The binder covered two adjoining surfaces of its target, the ribosomal protein S18 acetylase RimI from Bacillales: a strand near the amino terminus and the face of a helix. Every structure and outcome described here was predicted by computation, and none was measured.

Target sequence: MNTSLTLRIRRASFEDIGELVELRKILLSRGEGHYVSRSAEEDLAWQTEYRNWLRANLKGNDRILVAAASLDDEEKLSACAIGIIDDRAPMKGCLNGKVGWIQTVVVHPDKRRQGLGEGIMNYVLSWFRANEVGKVTLQTTPAAKRLYENLGFSESGEDLLIKEF

Starting minibinder, 80 residues: DDDDDEIRLIIVDIDEDDLPQFISNISEKYNVDLPVPKPYENEDGERVVDVTFKAKQPRTDEDGEETEFPVRYLFVIRLR

Computed backbone of the complex, before any changes:
Amino acid sequence: MNTSLTLRIRRASFEDIGELVELRKILLSRGEGHYVSRSAEEDLAWQTEYRNWLRANLKGNDRILVAAASLDDEEKLSACAIGIIDDRAPMKGCLNGKVGWIQTVVVHPDKRRQGLGEGIMNYVLSWFRANEVGKVTLQTTPAAKRLYENLGFSESGEDLLIKEF
Amino acid sequence: DDDDDEIRLIIVDIDEDDLPQFISNISEKYNVDLPVPKPYENEDGERVVDVTFKAKQPRTDEDGEETEFPVRYLFVIRLR
């Protein structure tokens, strides 16, 4: 028996903003990211700022990629990811100072294990390489680590330290 | 889940300047040797590249054990 699966992967557009917010809500509500909202007021605050950020950065910012993916004939998004290019001091393996950061990688829970995570990550990684980014970093939960290791990510051997004000 | 002979159609929109790197990333990811295809214009005036290949993909069965199955990938790459 043959099964056909269609993945559609592209840059997000303004029409996707609502669904992008909904996908990020799934990530943050499950406690799998760096920040977990604990109240309705915190939900409203980050959602409002995220919508504003998306509207400001979906077009006209060549340092930011918001990728969106869907399955089969569905018009709704099933996955997303954000890639960001930063300028840092030149370093070994990254002499042009371009480093990449990936965040907000979400595959809708009902759509897991169908290649969306790999597909959207490959899309973002290709964008980084096309922009001469020599090193890409992310933070991950233990549950998602295997996906990134299969894509060639490894531990840096250095600790990430955070100070909040 | 038992193993579908899956065909994965992947439709991507990329900047045309990104095409060589996108093909390179697919080749590395799936451990296949892909040429960079010559773009063509479809009847709707869109510039398109098609790439197809077979590769193995991991699948977690009902018992949580990882297996592999063959997938035929068809990439339809629309160039912007």
């Amino acid at each position: 028996m043959n099964t056909s699966l269609t993945l559609r992967i592209r840059r997000a557009s303004f029409e996707d903003i609502g669904e992008l917010v909904e996908l990020r809500k799934i990530l943050l509500s499950r406690g799998e990211g760096h920040y977990v909202s604990r109240s309705a007021e915190e939900d409203l605050a980050w959602q409002t700022e995220y919508r504003n950020w998306l509207r400001a950065n979906l077009k006209g910012n060549d340092r930011i990629l918001v990728a969106a993916a869907s399955l089969d004939d569905e018009e709704k998004l099933s996955a997303c990811a954000i890639g960001i290019i930063d300028d840092r001091a030149p370093m070994k393996g990254c002499l042009n100072g371009k480093v990449g950061w990936i965040q907000t990688v979400v595959v809708h829970p009902d759509k897991r294990r169908q290649g969306l995570g790999e597909g959207i990550m490959n899309y973002v990684l290709s964008w980084f390489r096309a922009n001469e980014v020599g090193k890409v970093t992310l933070q991950t939960t233990p549950a998602a680590k295997r996906l990134y290791e299969n894509l060639g990510f490894s531990e840096s051997g250095e600790d990430l330290l955070i100070k909040e004000f | 889940d038992d193993d579908d002979d899956e065909i994965r159609l992947i439709i991507v929109d990329i900047d045309e300047d990104d095409l060589p790197q996108f093909i390179s990333n697919i080749s590395e990811k799936y451990n296949v040797d892909l040429p960079v295809p010559k773009p063509y214009e479809n009847e709707d005036g869109e510039r398109v590249v098609d790439v197809t290949f077979k590769a193995k993909q991991p699948r977690t069965d009902e018992d949580g054990e990882e297996t592999e199955f063959p997938v035929r990938y068809l990439f339809v790459i629309r160039l912007r």

The binder's first strand paired with target residues Thr3 to Ile9 through backbone hydrogen bonds, while its first helix lay against target Glu118, Tyr123, Ser126, Arg129 and Ala130. Each round edited the incumbent, the best binder so far, and was judged against it.

## Round 1: E6H + E28S

Binder Glu6 had only grazed target Thr3, whereas binder Glu28 formed a salt bridge with target Arg129. Predicted affinity was lower, and the starting design stayed. The variant could not be placed reliably, so its contacts were unknown. Losing the charge pair was one plausible cost.

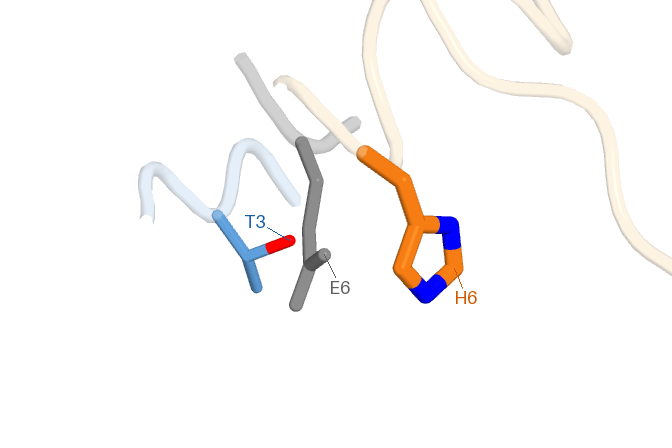
E6H near target Thr3, with the old side chain gray, the new one orange and the target blue. The close-ups each come from a single predicted structure, whose polar contacts are dashed; some don't hold up in repeat predictions, and the text doesn't count them.

## Round 2: I11V + E28F

Binder Ile11 had rested against target Arg8 and made backbone bonds to target Leu7 and Ile9; binder Glu28 paired with target Arg129. The modelled interface deteriorated, and both edits were dropped. No dependable pose emerged, but valine offers less packing surface and phenylalanine cannot form a salt bridge, so either could have contributed.

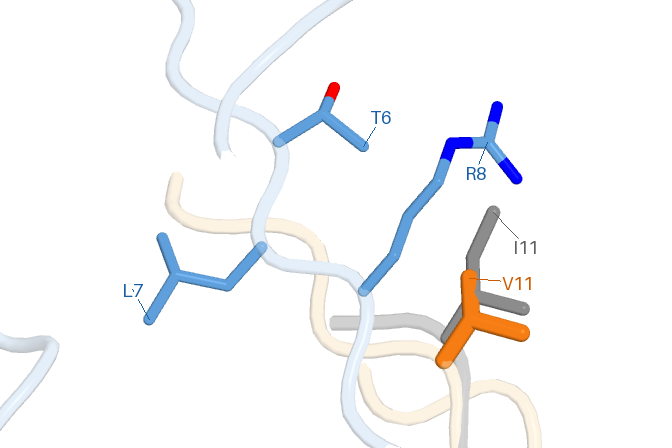
I11V laid onto the earlier pose, beside target Thr6, Leu7 and Arg8.

## Round 3: I10R + I11V

Binder Ile10 and Ile11 had leaned on target Leu7 and Arg8, respectively. The pair was rejected for lower predicted affinity. The binding geometry was again uncertain. Arginine may have been a poor neighbour for a nonpolar leucine, although I11V had now featured in two setbacks.

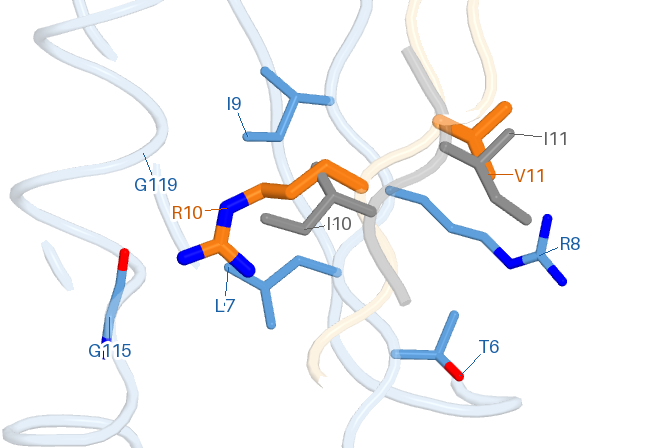
I10R + I11V laid onto the earlier pose, near target Leu7, Arg8 and Ile9.

## Round 4: I14W + E28M

Binder Ile14 had scarcely reached target Tyr123, and binder Glu28 still held its bridge to target Arg129. The modelled interface improved, making this variant the incumbent. Trp14 spread across target Tyr123, Ser126 and Trp127, while Met28 touched the arginine without pairing charges. The broad indole ring probably covered helix surface that isoleucine could not reach.

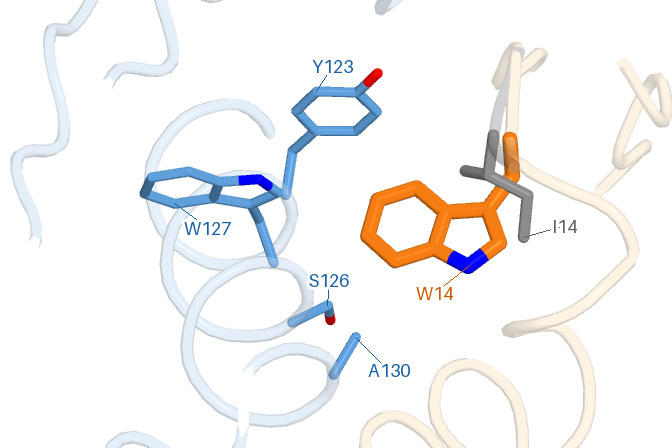
I14W with target Tyr123, Ser126, Trp127 and Ala130.

## Round 5: M28E

Binder Met28 had lain against target Arg129. With glutamate back, predicted affinity was higher, and the edit was kept. The salt bridge returned, likely explaining the gain, and another appeared between binder Glu66 and target Arg146. The incumbent now differed from the start only by I14W, isolating the tryptophan's benefit.

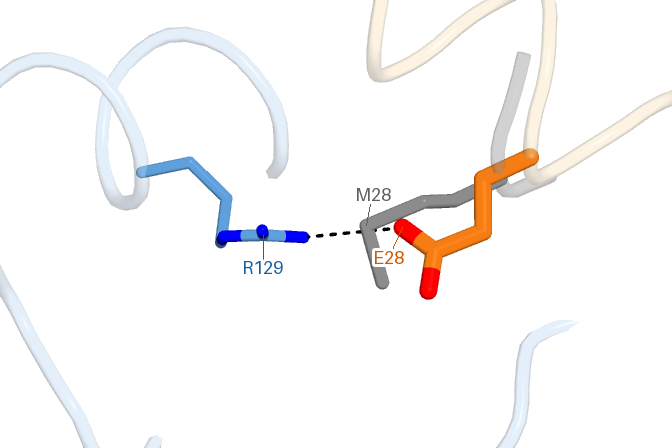
M28E beside target Arg129.

## Round 6: D4I + L9E

Binder Asp4 had brushed target Asn2; binder Leu9 touched target Thr6 and made backbone bonds to target Leu5 and Leu7. The modelled interface deteriorated sharply, so the incumbent stood. The pose shifted, with Ile4's backbone bonding to target Asn2 and Glu9 meeting target Leu7, while binder positions 7, 9 and 11 lost backbone bonds. Glutamate, less suited to strands, may have disturbed the pairing.

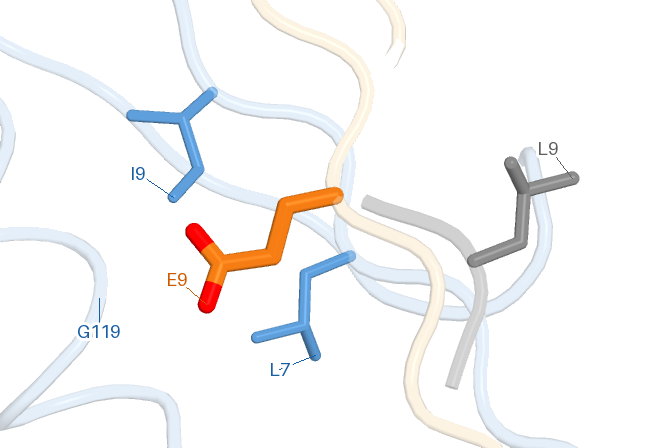
L9E with target Leu7, Ile9 and Gly119, the old binder laid onto the new pose.

## Round 7: V12N + Q21I

Binder Val12 had contacted target Tyr123, and binder Gln21 target Arg129. Predicted affinity came out lower, and neither edit survived. Asn12 made a backbone bond to target Ile9, and Ile21 touched target Arg129 and Ala130, but binder Ile7 and Leu9 lost backbone bonds. Removing a nonpolar, strand-favoring valine possibly unsettled the sheet.

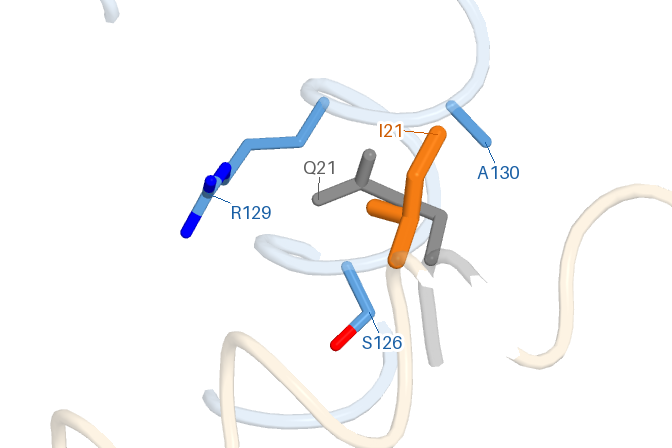
Q21I with target Ser126, Arg129 and Ala130.

## Round 8: I10M + F22Y

Binder Ile10 had sat against target Leu7, and binder Phe22 against target Ser126. Together the edits improved the modelled interface and entered the incumbent. Both residues kept their partners, so the contacts did not explain the gain; flexible methionine perhaps fitted more comfortably.

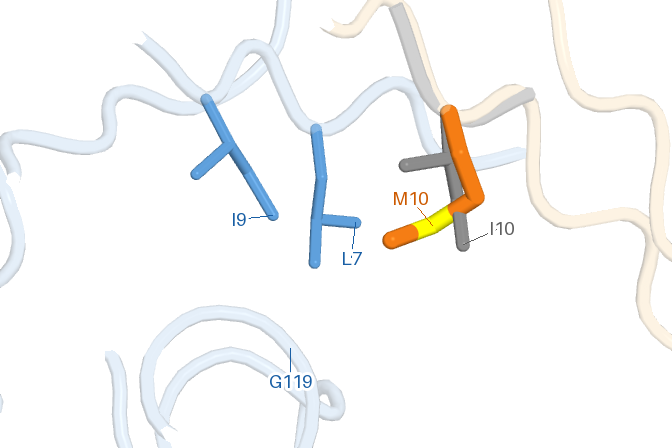
I10M with target Leu7, Ile9 and Gly119.

## Round 9: D3N + M10L

Binder Asp3 had skimmed target Asn2, while binder Met10 met target Leu7. Predicted affinity was far lower, and the variant was discarded. The new residues made the same contacts, though binder Lys29 left target Asn122. So little change hardly explained the drop, but leucine's branched shape may have fitted poorly.

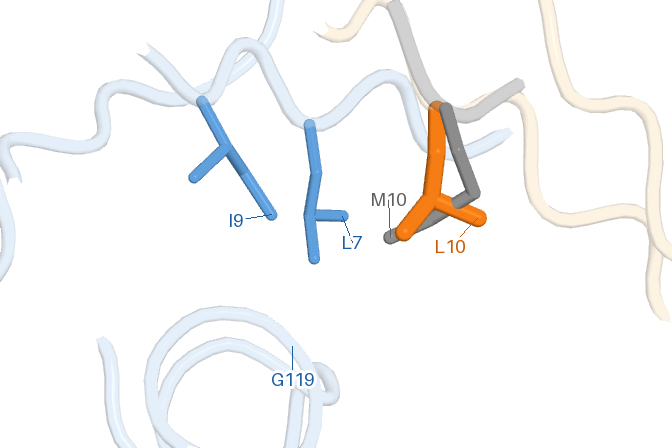
M10L with target Leu7, Ile9 and Gly119.

## Round 10: L9M + E28D

Binder Leu9 had paired with the target strand and touched its Thr6; binder Glu28 bridged to target Arg129. Predicted affinity was essentially unchanged, and the incumbent remained. Both replacements preserved those interactions, and binder Asp3 gained a backbone bond to target Met1. Retaining each position's chemical character apparently sufficed.

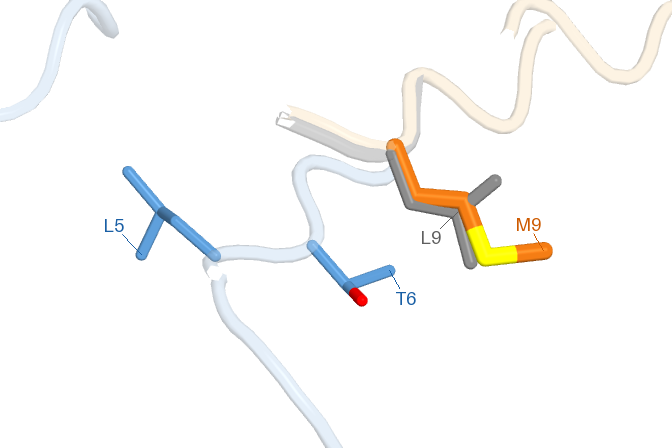
L9M beside target Leu5 and Thr6.

## Round 11: E6D

Binder Glu6 had made only glancing contact with target Thr3 and Leu5. The modelled interface held level, so the edit was not adopted. Asp6 hydrogen-bonded to target Thr3, while binder Lys29 lost touch with target Asn122. A peripheral hydrogen bond competes with water and may have added little.

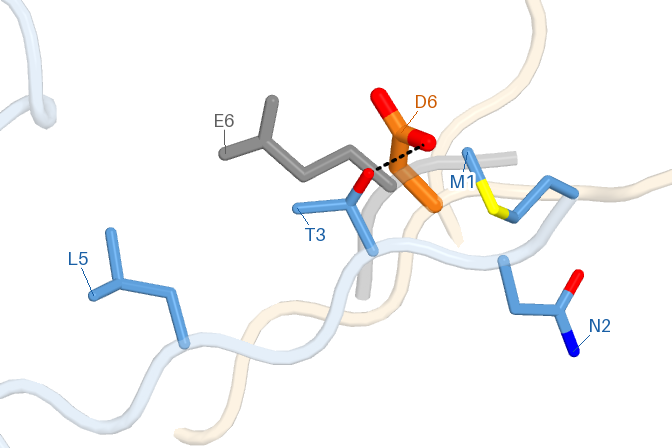
E6D with target Met1, Asn2, Thr3 and Leu5.

## Round 12: I7M

Binder Ile7 had made backbone bonds to target Thr3 and Leu5. Methionine left predicted affinity about the same and was set aside. It kept those bonds and lay against target Ser4, suggesting that this position worked mainly through its backbone.

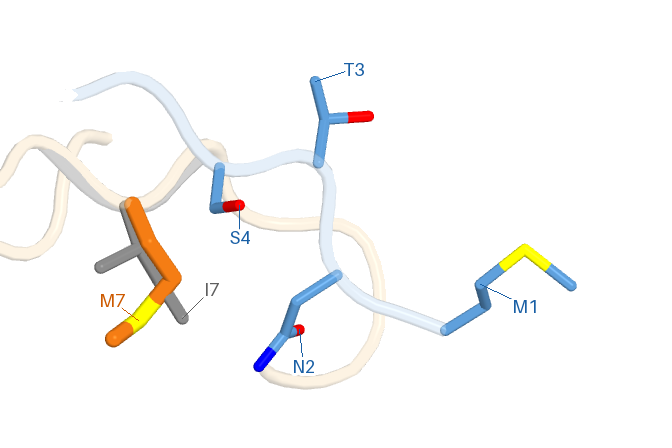
I7M with target Met1, Asn2, Thr3 and Ser4.

## Round 13: D3T

Binder Asp3, in the opening loop, had lightly touched target Asn2. The modelled interface neither improved nor deteriorated, leaving the incumbent in place. The new threonine found no lasting partner. This tolerance suggested that M10L had been the costlier edit in round 9.

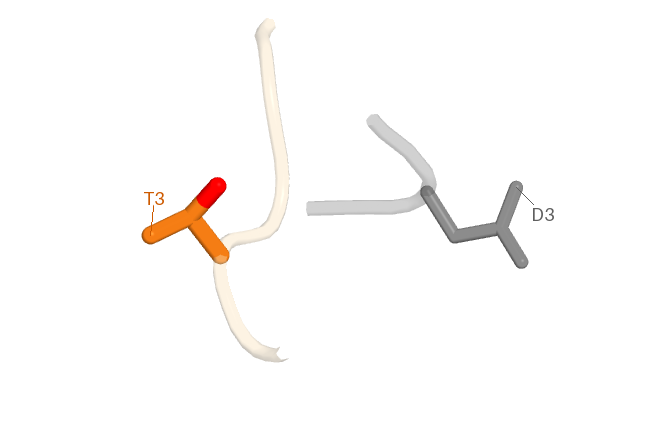
D3T, the old binder laid onto the new pose, with no target residue near enough to draw.

## Round 14: E6Y + W14M

Binder Glu6 had grazed target Thr3 and Leu5, whereas binder Trp14 covered target Tyr123, Ser126 and Trp127. Lower predicted affinity ruled the pair out. Tyr6 remained marginal, and Met14 reached only target Tyr123, which binder Tyr22 now also touched. Losing the ring's coverage was the likelier cause.

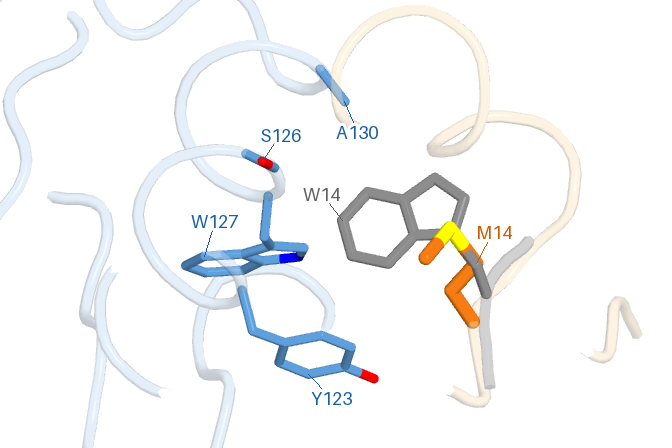
W14M with target Tyr123, Ser126, Trp127 and Ala130.

## Round 15: I7T + Y22L

Binder Ile7 had paired with target Thr3 and Leu5, and binder Tyr22 rested on target Ser126. Predicted affinity hardly moved, and the incumbent was retained. Thr7 kept the backbone bonds, Leu22 only brushed the serine, and binder Arg78 approached the like-charged target Arg8. An aromatic ring at binder position 22 seemed dispensable.

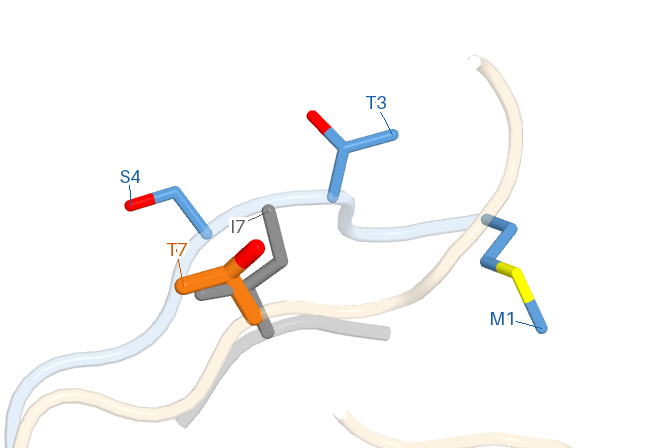
I7T with target Met1, Thr3 and Ser4.

## Round 16: V12L + D18V

Binder Val12 had abutted target Tyr123, and binder Asp18 target Ala130. The modelled interface deteriorated greatly, and both edits were abandoned. These contacts persisted and Leu12 also reached target Ile9, but binder Trp14 lost target Ser126. The larger leucine may have displaced the tryptophan, though D18V could also have been responsible.

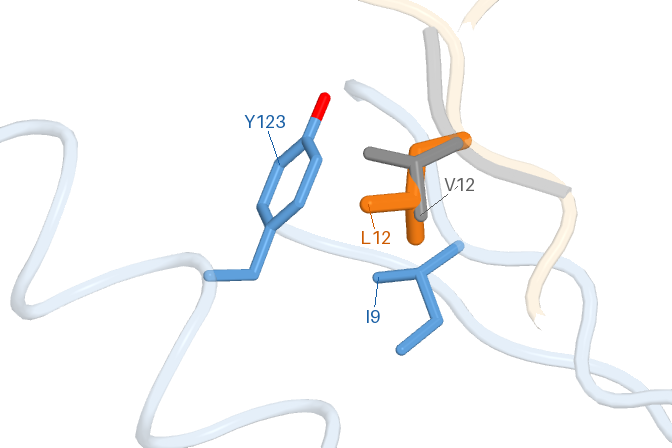
V12L beside target Ile9 and Tyr123.

## Round 17: N25D + T60W

Binder Asn25 had hydrogen-bonded to target Ser126 and Arg129; binder Thr60 had no stable target contact. Predicted affinity was higher, and both edits were carried forward. Asp25 kept the bond to the serine and formed a salt bridge with the arginine, which binder Gln21 no longer touched. Trp60 found no steady partner, so the added charge was the likelier, though unisolated, cause.

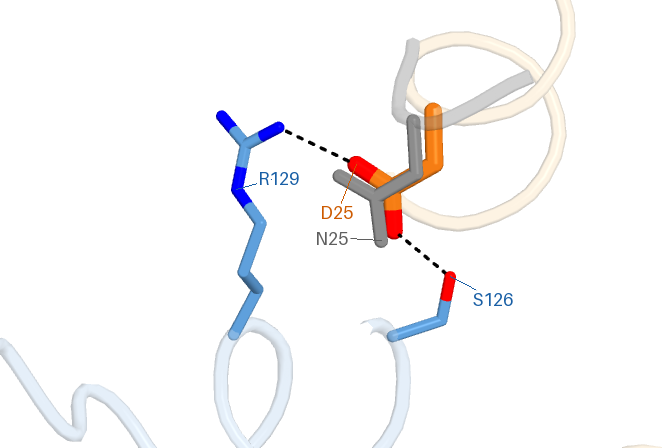
N25D beside target Ser126 and Arg129.

## What the predictions favored

The overall best was the round 17 design, I10M + I14W + F22Y + N25D + T60W, with a confidently modelled interface and far higher predicted affinity than the start.

Final sequence: DDDDDEIRLMIVDWDEDDLPQYISDISEKYNVDLPVPKPYENEDGERVVDVTFKAKQPRWDEDGEETEFPVRYLFVIRLR

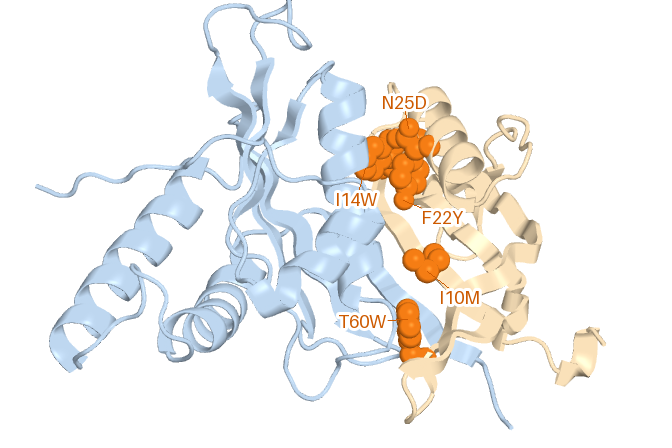
The final complex, target pale blue and binder pale orange, with side chains that differ from the start as orange spheres.

Along the target strand, the predictions favored intact backbone pairing through binder positions 7, 9, 11 and 13. Position 7 tolerated varied side chains, 9 suited leucine or methionine, and 11 did best as isoleucine. Between them, binder Met10 and Val12 supplied nonpolar contact with target Leu7 and Tyr123.

On the target helix, they favored a large aromatic, binder Trp14, over target Tyr123, Ser126 and Trp127, and acidic residues at binder positions 25 and 28 beside target Arg129. Binder Lys29, never edited, paired with target Glu118.

Variants fared worse with a charge at binder position 9 or 10, leucine at 10 or 12, valine at 11, asparagine at 12 or methionine at 14, although each came with a second edit. The most direct comparisons argued against giving up the binder's tryptophan at 14 or its negative charge at 28.